A single histidine sits amid the leucines and basic side chains of a helical face on our target, a bacterial protein with an antitoxin Xre/MbcA/ParS-like toxin-binding domain. The binder is a nanobody, numbered sequentially along its chain. All structures and outcomes here are computed, with each effect judged by comparing predicted interfaces, and nothing is measured.

Target: MSVPANQVLNLQSDQTRKDLARTVAALFEKWGLSAEEQLLLLGMSPESRKVLPQYRRGERALPNAPDTLARVGYLLGIHKGLRLLFPESEALRFGWVKLRNRVLEGHTPLEVMLTDGLLGVARIARFIDFQRGQ

Starting nanobody: QVQLQESGGGLVQAGGSLRLSCAVSGSIRSLNFMDWYRQAPGKQRELVASLLSVDLTGYADSVKGRFTITRDNAKNTVYLQMNSLKPEDTAVYYCHAERMTTSGSGKSEHYWGQGTQVTVSS

Folding the sequences together gives this model.
Amino acid sequence: MSVPANQVLNLQSDQTRKDLARTVAALFEKWGLSAEEQLLLLGMSPESRKVLPQYRRGERALPNAPDTLARVGYLLGIHKGLRLLFPESEALRFGWVKLRNRVLEGHTPLEVMLTDGLLGVARIARFIDFQRGQ
Amino acid sequence: QVQLQESGGGLVQAGGSLRLSCAVSGSIRSLNFMDWYRQAPGKQRELVASLLSVDLTGYADSVKGRFTITRDNAKNTVYLQMNSLKPEDTAVYYCHAERMTTSGSGKSEHYWGQGTQVTVSS
């Protein structure tokens, strides 16, 4: 299963970006991420911490910015891939990003994503696609 | 609380088209993902198309360019438009939804329809 080729088709809708924000914020909570980790994955500064509760409540749209929307698309794509890789274990699906991985030279997927920015997030999304379908 | 019901399956000739519908009882906007899966006899169930809580979509390579997933919030319905059908698309098609709750136990909620048969004759 590939990550979607066109990651956002309706960039004009504030409600669409609010729904995306709520969904990715829920994913971050399921992954057990700190506020700082969540901001880093979104490519946002530490001063933006107060937007996170607004995203969780669906009260604030994601910025209509290609970098942010690409990151969110990859992050949600990782979750979709994990549902396919681990159909029998919710604990594995939500815990996977914190597990050390031999193919990642002993790093966790989360460490790769936090360290390498958008490219790190994309790398993990592609890693999941490779494990699932190829 | 949420119930999904598929319709629109049937017999179609190769090269033909078919549109599946998934009616959602309850609020469709409360769901984070809506998906179509399919399962052919003797094979594992596979993800065919996915619609995130909004218009961001993804497709299996085997159907990309031929299938389109859409949502109509006013009708509380998700659709799968299937064009250029091939015999290998023959399967029971299932509508699926996930709601990732952030309160309480941390478990996601998963909802499945009963499935609708699609048969593509050569």

That histidine is target H79, and the nanobody initially surrounds it with F33 from CDR1 and E98 and M100 from CDR3. Mutations are always in the nanobody, and each mutant is compared with its parent, the best design up to that point.

## Mutant 1

M100F/K107R is computed to be favorable and becomes the parent. F100 keeps the methionine's contacts with target A26, L27, H79 and F94, trading T23 for K30. R107 retains a backbone hydrogen bond to target K30 and adds a salt bridge to E90. Either the ring in a largely hydrophobic pocket or the new ion pair could be responsible.

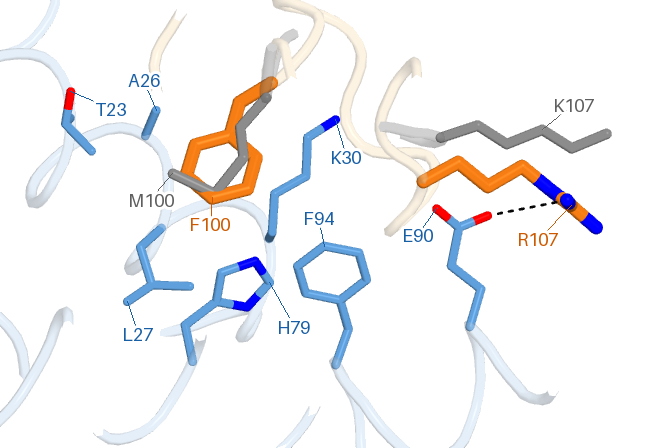
M100F/K107R near target A26, L27, K30, H79, E90 and F94, with old side chains gray, new ones orange and target residues blue. In every panel, a dashed line is a polar contact in that particular model; the discussion ignores those that don't recur across predictions.

## Mutant 2

For S53P/Y59D/S105T the prediction is favorable, and all three are carried forward. In CDR2, S53 touched only target L20, whereas proline packs against L9, L11, L20 and G73. The pose shifts, and framework R71 gains a salt bridge to target D19. Positions 59 and 105 make little contact before or after, so the nonpolar proline is the likeliest contributor, though it is not isolated.

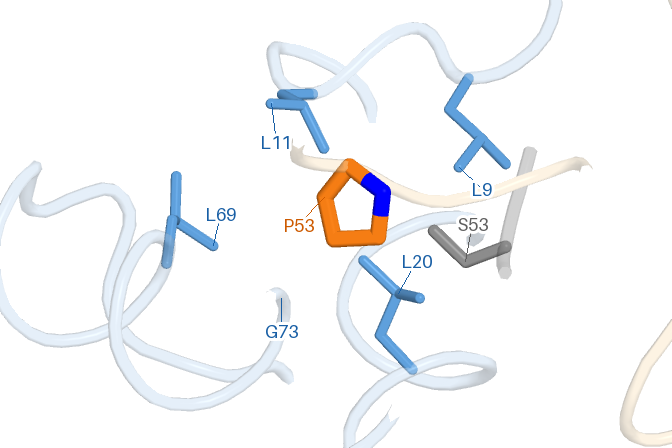
S53P beside target L9, L11, L20 and G73, with the old binder laid onto the new pose.

## Mutant 3

F33N/T105I comes out strongly unfavorable. F33 lay across target T23, L76 and H79; asparagine leaves all three for R83, while I105 meets target G32. The pose moves, and nanobody N32 loses its hydrogen bond to target T23. A small amide probably cannot cover the surface the ring did.

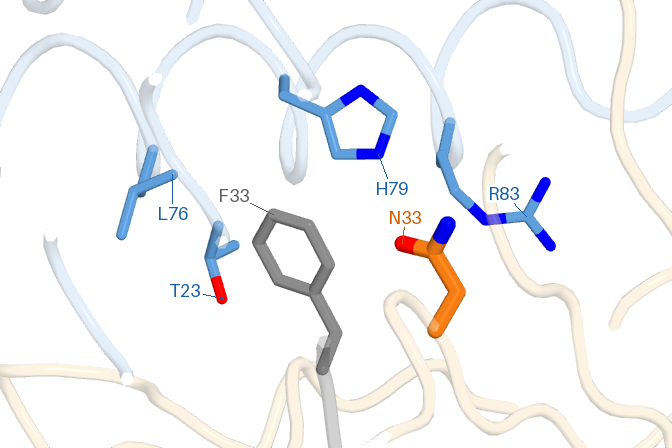
F33N with target T23, L76, H79 and R83.

## Mutant 4

H96Y/F100M is computed to be neutral, so the parent stays. H96 only grazed target R83, and tyrosine packs and hydrogen-bonds there. M100 resumes its original contacts, while nanobody L47 and S50 lose their packing on target L84 and K80. Gains and losses may cancel.

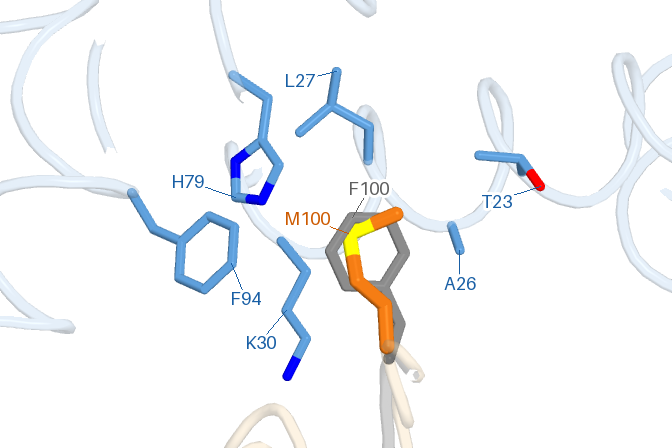
F100M among target T23, A26, L27, K30, H79 and F94.

## Mutant 5

With F33L/S50N/E98K, the computed effect is very unfavorable. No reliable pose emerges, so we can reason only from the parent. There, E98 hydrogen-bonds to target H79 and pairs with R83, and lysine would put like charges together. Losing the F33 ring or altering S50 against target K80 may add to the damage.

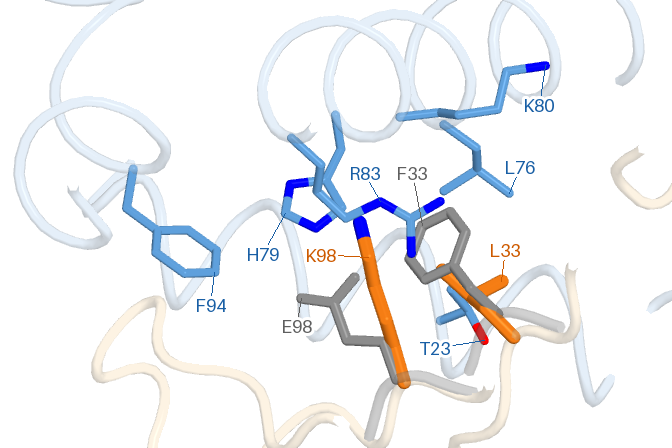
F33L/E98K laid onto the parent's pose, near target L76, H79, K80 and R83.

## Mutant 6

S30Q/E98W also scores as strongly unfavorable, and the model cannot settle on a placement. S30 only brushed target R22, which makes position 98 the stronger suspect: tryptophan is bulky and cannot form the salt bridge to target R83.

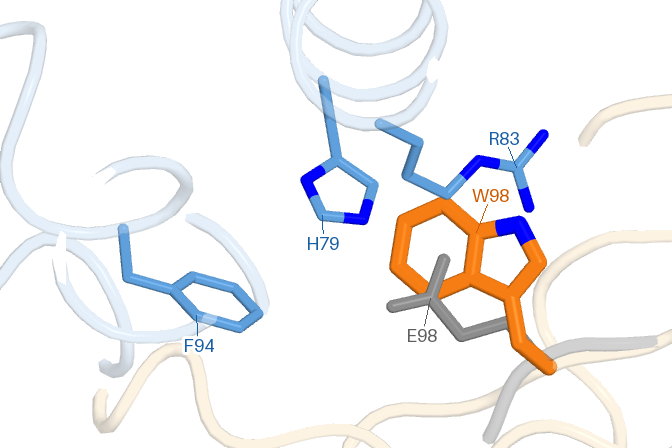
E98W laid onto the parent's pose, beside target H79, R83 and F94.

## Mutant 7

The model finds F33G/F100L highly unfavorable, leaving the docking uncertain. Both rings that flanked target H79 go at once. Leucine at least remains hydrophobic, whereas glycine offers no side chain to target T23 and L76 and may loosen CDR1.

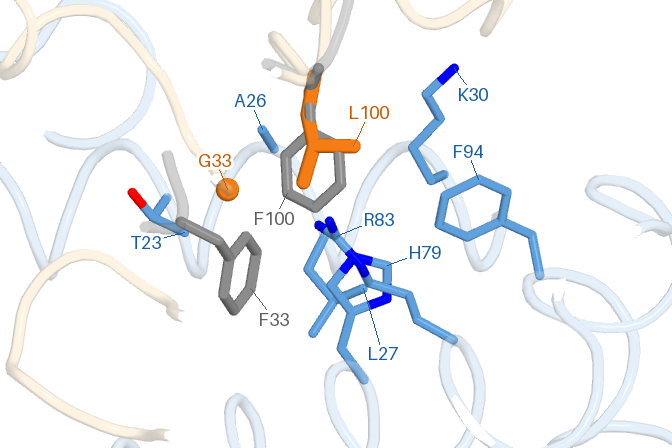
F33G/F100L with target T23, A26, L27, H79 and F94.

## Mutant 8

T101S/R107E makes no appreciable computed difference and is not kept. Serine loses the threonine's hydrogen bonds to target K30. R107 only skims the target in this parent, and E107 packs against target E90 despite the like charge. The earlier salt bridge therefore seems dispensable.

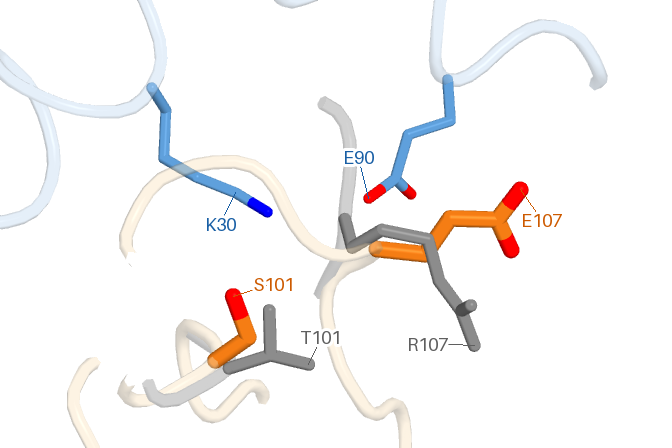
T101S/R107E next to target K30 and E90.

## Mutant 9

R29K/P53I is predicted to be markedly unfavorable, with no dependable pose. R29 packed on target Q15, paired with D19 and made a backbone hydrogen bond to R22. Lysine keeps the charge but not the guanidinium geometry, and isoleucine frees a backbone that proline restrained beside the target's leucines. Either could be the cause.

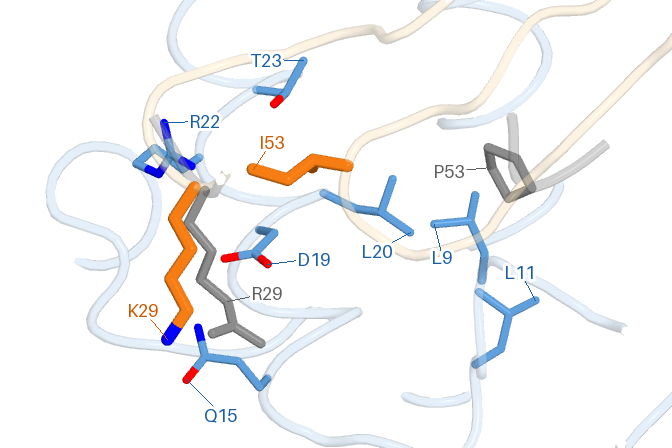
R29K/P53I laid onto the parent's pose, near target L9, L11, Q15, D19, L20 and R22.

## Mutant 10

A large unfavorable effect is computed for F100H/S103T, and the complex is poorly defined. Histidine brings polar nitrogens to the pocket lined by target A26, L27 and F94, which plausibly costs more than its ring shape repays. S103 made a backbone hydrogen bond to target K30, which a branched threonine might disturb.

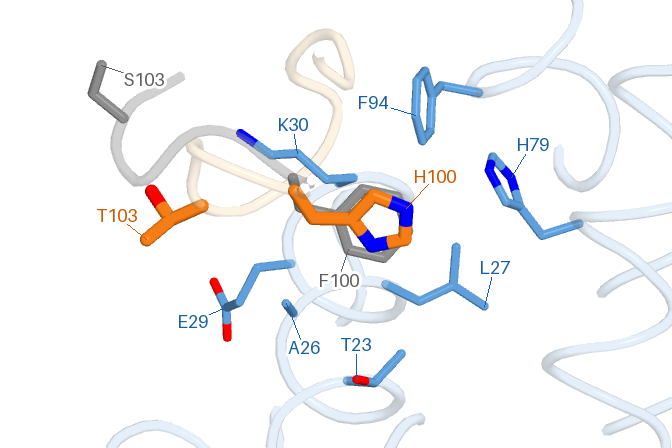
F100H/S103T laid onto the parent's pose, by target A26, L27, K30, H79 and F94.

## Mutant 11

G58R/R107K leaves the prediction essentially unchanged, and the parent stands. G58 hardly reached target R132; arginine makes a backbone hydrogen bond there and packs on D129, without evident benefit. K107 is as loosely engaged as the arginine it replaces.

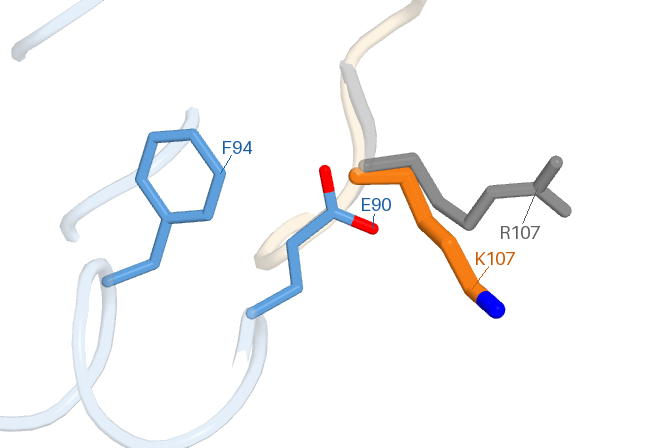
R107K near target E90 and F94.

## Mutant 12

F33Y/L56I/E98R is computed to be very unfavorable and yields no trustworthy pose. The first two mutations are conservative, at positions facing target L76 and Y74 respectively. E98R replaces the acidic partner of target R83 with another arginine, making repulsion the simplest explanation.

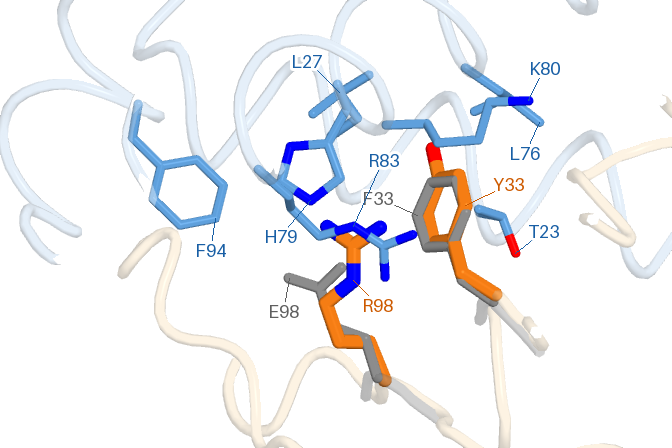
F33Y/E98R laid onto the parent's pose, near target T23, L76, H79 and R83.

## Mutant 13

For E98Y/T101Y the calculation is again strongly unfavorable, with the binder's position unresolved. Tyrosine can hydrogen-bond, but it cannot balance the charge of target R83. The second ring might also crowd target K30, where T101 made hydrogen bonds.

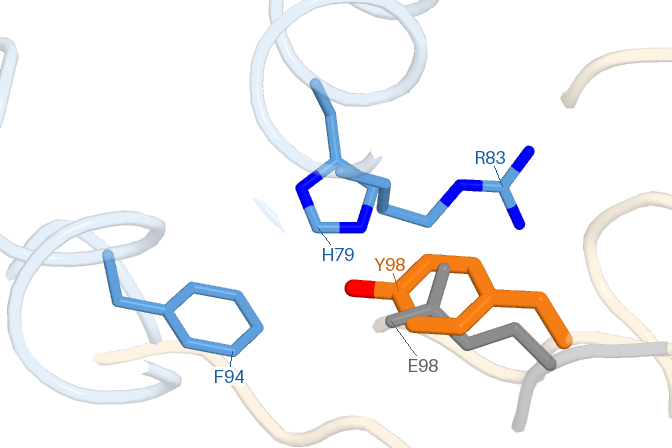
E98Y laid onto the parent's pose, beside target H79, R83 and F94.

## Mutant 14

L56Y/E98D registers as highly unfavorable, and no convincing complex forms. Aspartate preserves the charge but is one methylene shorter, perhaps too short to span target H79 and R83. Alternatively, tyrosine may not fit where L56 rested on target Y74.

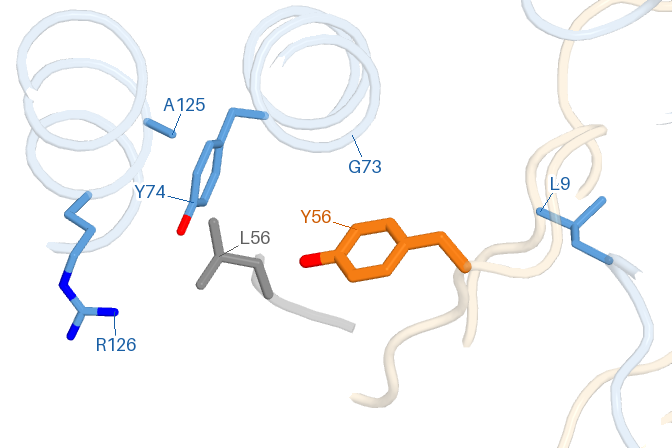
L56Y laid onto the parent's pose, near target L9, G73, Y74, A125 and R126.

## Mutant 15

L56S/G106R is computed to be favorable and becomes the new parent. Serine gives up the packing on target Y74, while nearby G58 gains a backbone hydrogen bond to target R132. In CDR3, R106 packs on target F94, which glycine scarcely touched. Arginine suits an aromatic partner, but easing CDR2 could equally explain the gain.

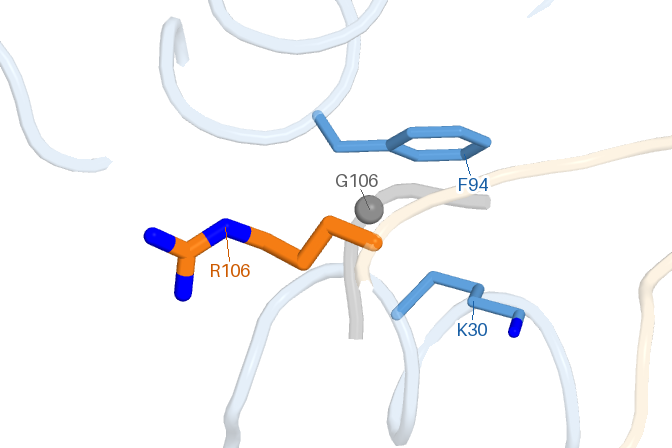
G106R with target K30 and F94.

## Mutant 16

F33Y/F100L has little net computed effect and is not adopted. Y33 keeps target L76 and H79, loses T23, and hydrogen-bonds to the L76 backbone. L100 still packs on target A26, L27 and F94, but leaves K30 and H79. Their tolerance here, albeit in a different parent, points to the accompanying mutations as the trouble in mutants 7 and 12.

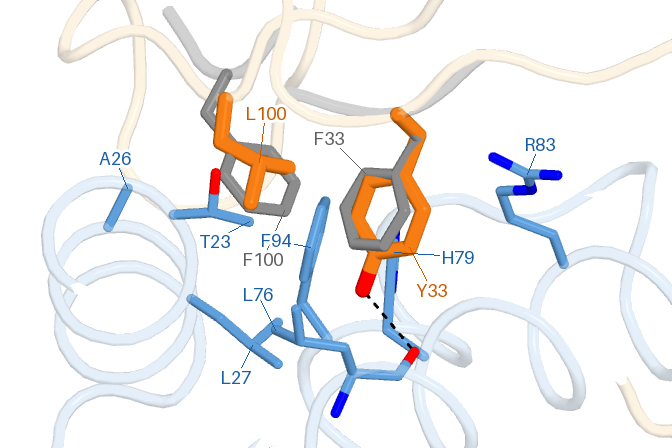
F33Y/F100L among target T23, A26, L27, L76, H79 and F94.

## What the target wants

The best design overall is mutant 15, carrying S53P/Y59D/L56S/M100F/S105T/G106R/K107R. Its modelled interface is confident and far more favorable than the starting one.

Final nanobody: QVQLQESGGGLVQAGGSLRLSCAVSGSIRSLNFMDWYRQAPGKQRELVASLLPVDSTGDADSVKGRFTITRDNAKNTVYLQMNSLKPEDTAVYYCHAERFTTSGTRRSEHYWGQGTQVTVSS

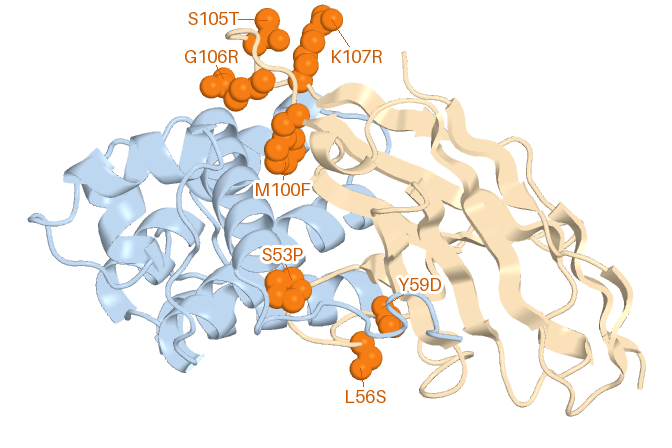
The final complex, with the target pale blue, the binder pale orange and side chains that differ from the start as orange spheres.

The predictions favor a core built around target H79. Nanobody position 98 appears to need glutamate, which reaches both H79 and R83; every replacement fares badly, though none is tested alone. Position 33 prefers phenylalanine or tyrosine against target L76. Position 100 accepts phenylalanine, methionine or leucine in the pocket formed by target A26, L27 and F94.

Around that core, the models favor keeping P53 on the target's leucine patch, R29 paired with target D19, and S56 together with R106, the latter on target F94. The untouched D35 supplies a second salt bridge to target R83. Position 107 tolerates either charge, and extra contacts from positions 58 and 96 bring no clear gain. The things to avoid are basic or bulky residues at 98, small ones at 33 and, more tentatively, a polar one at 100.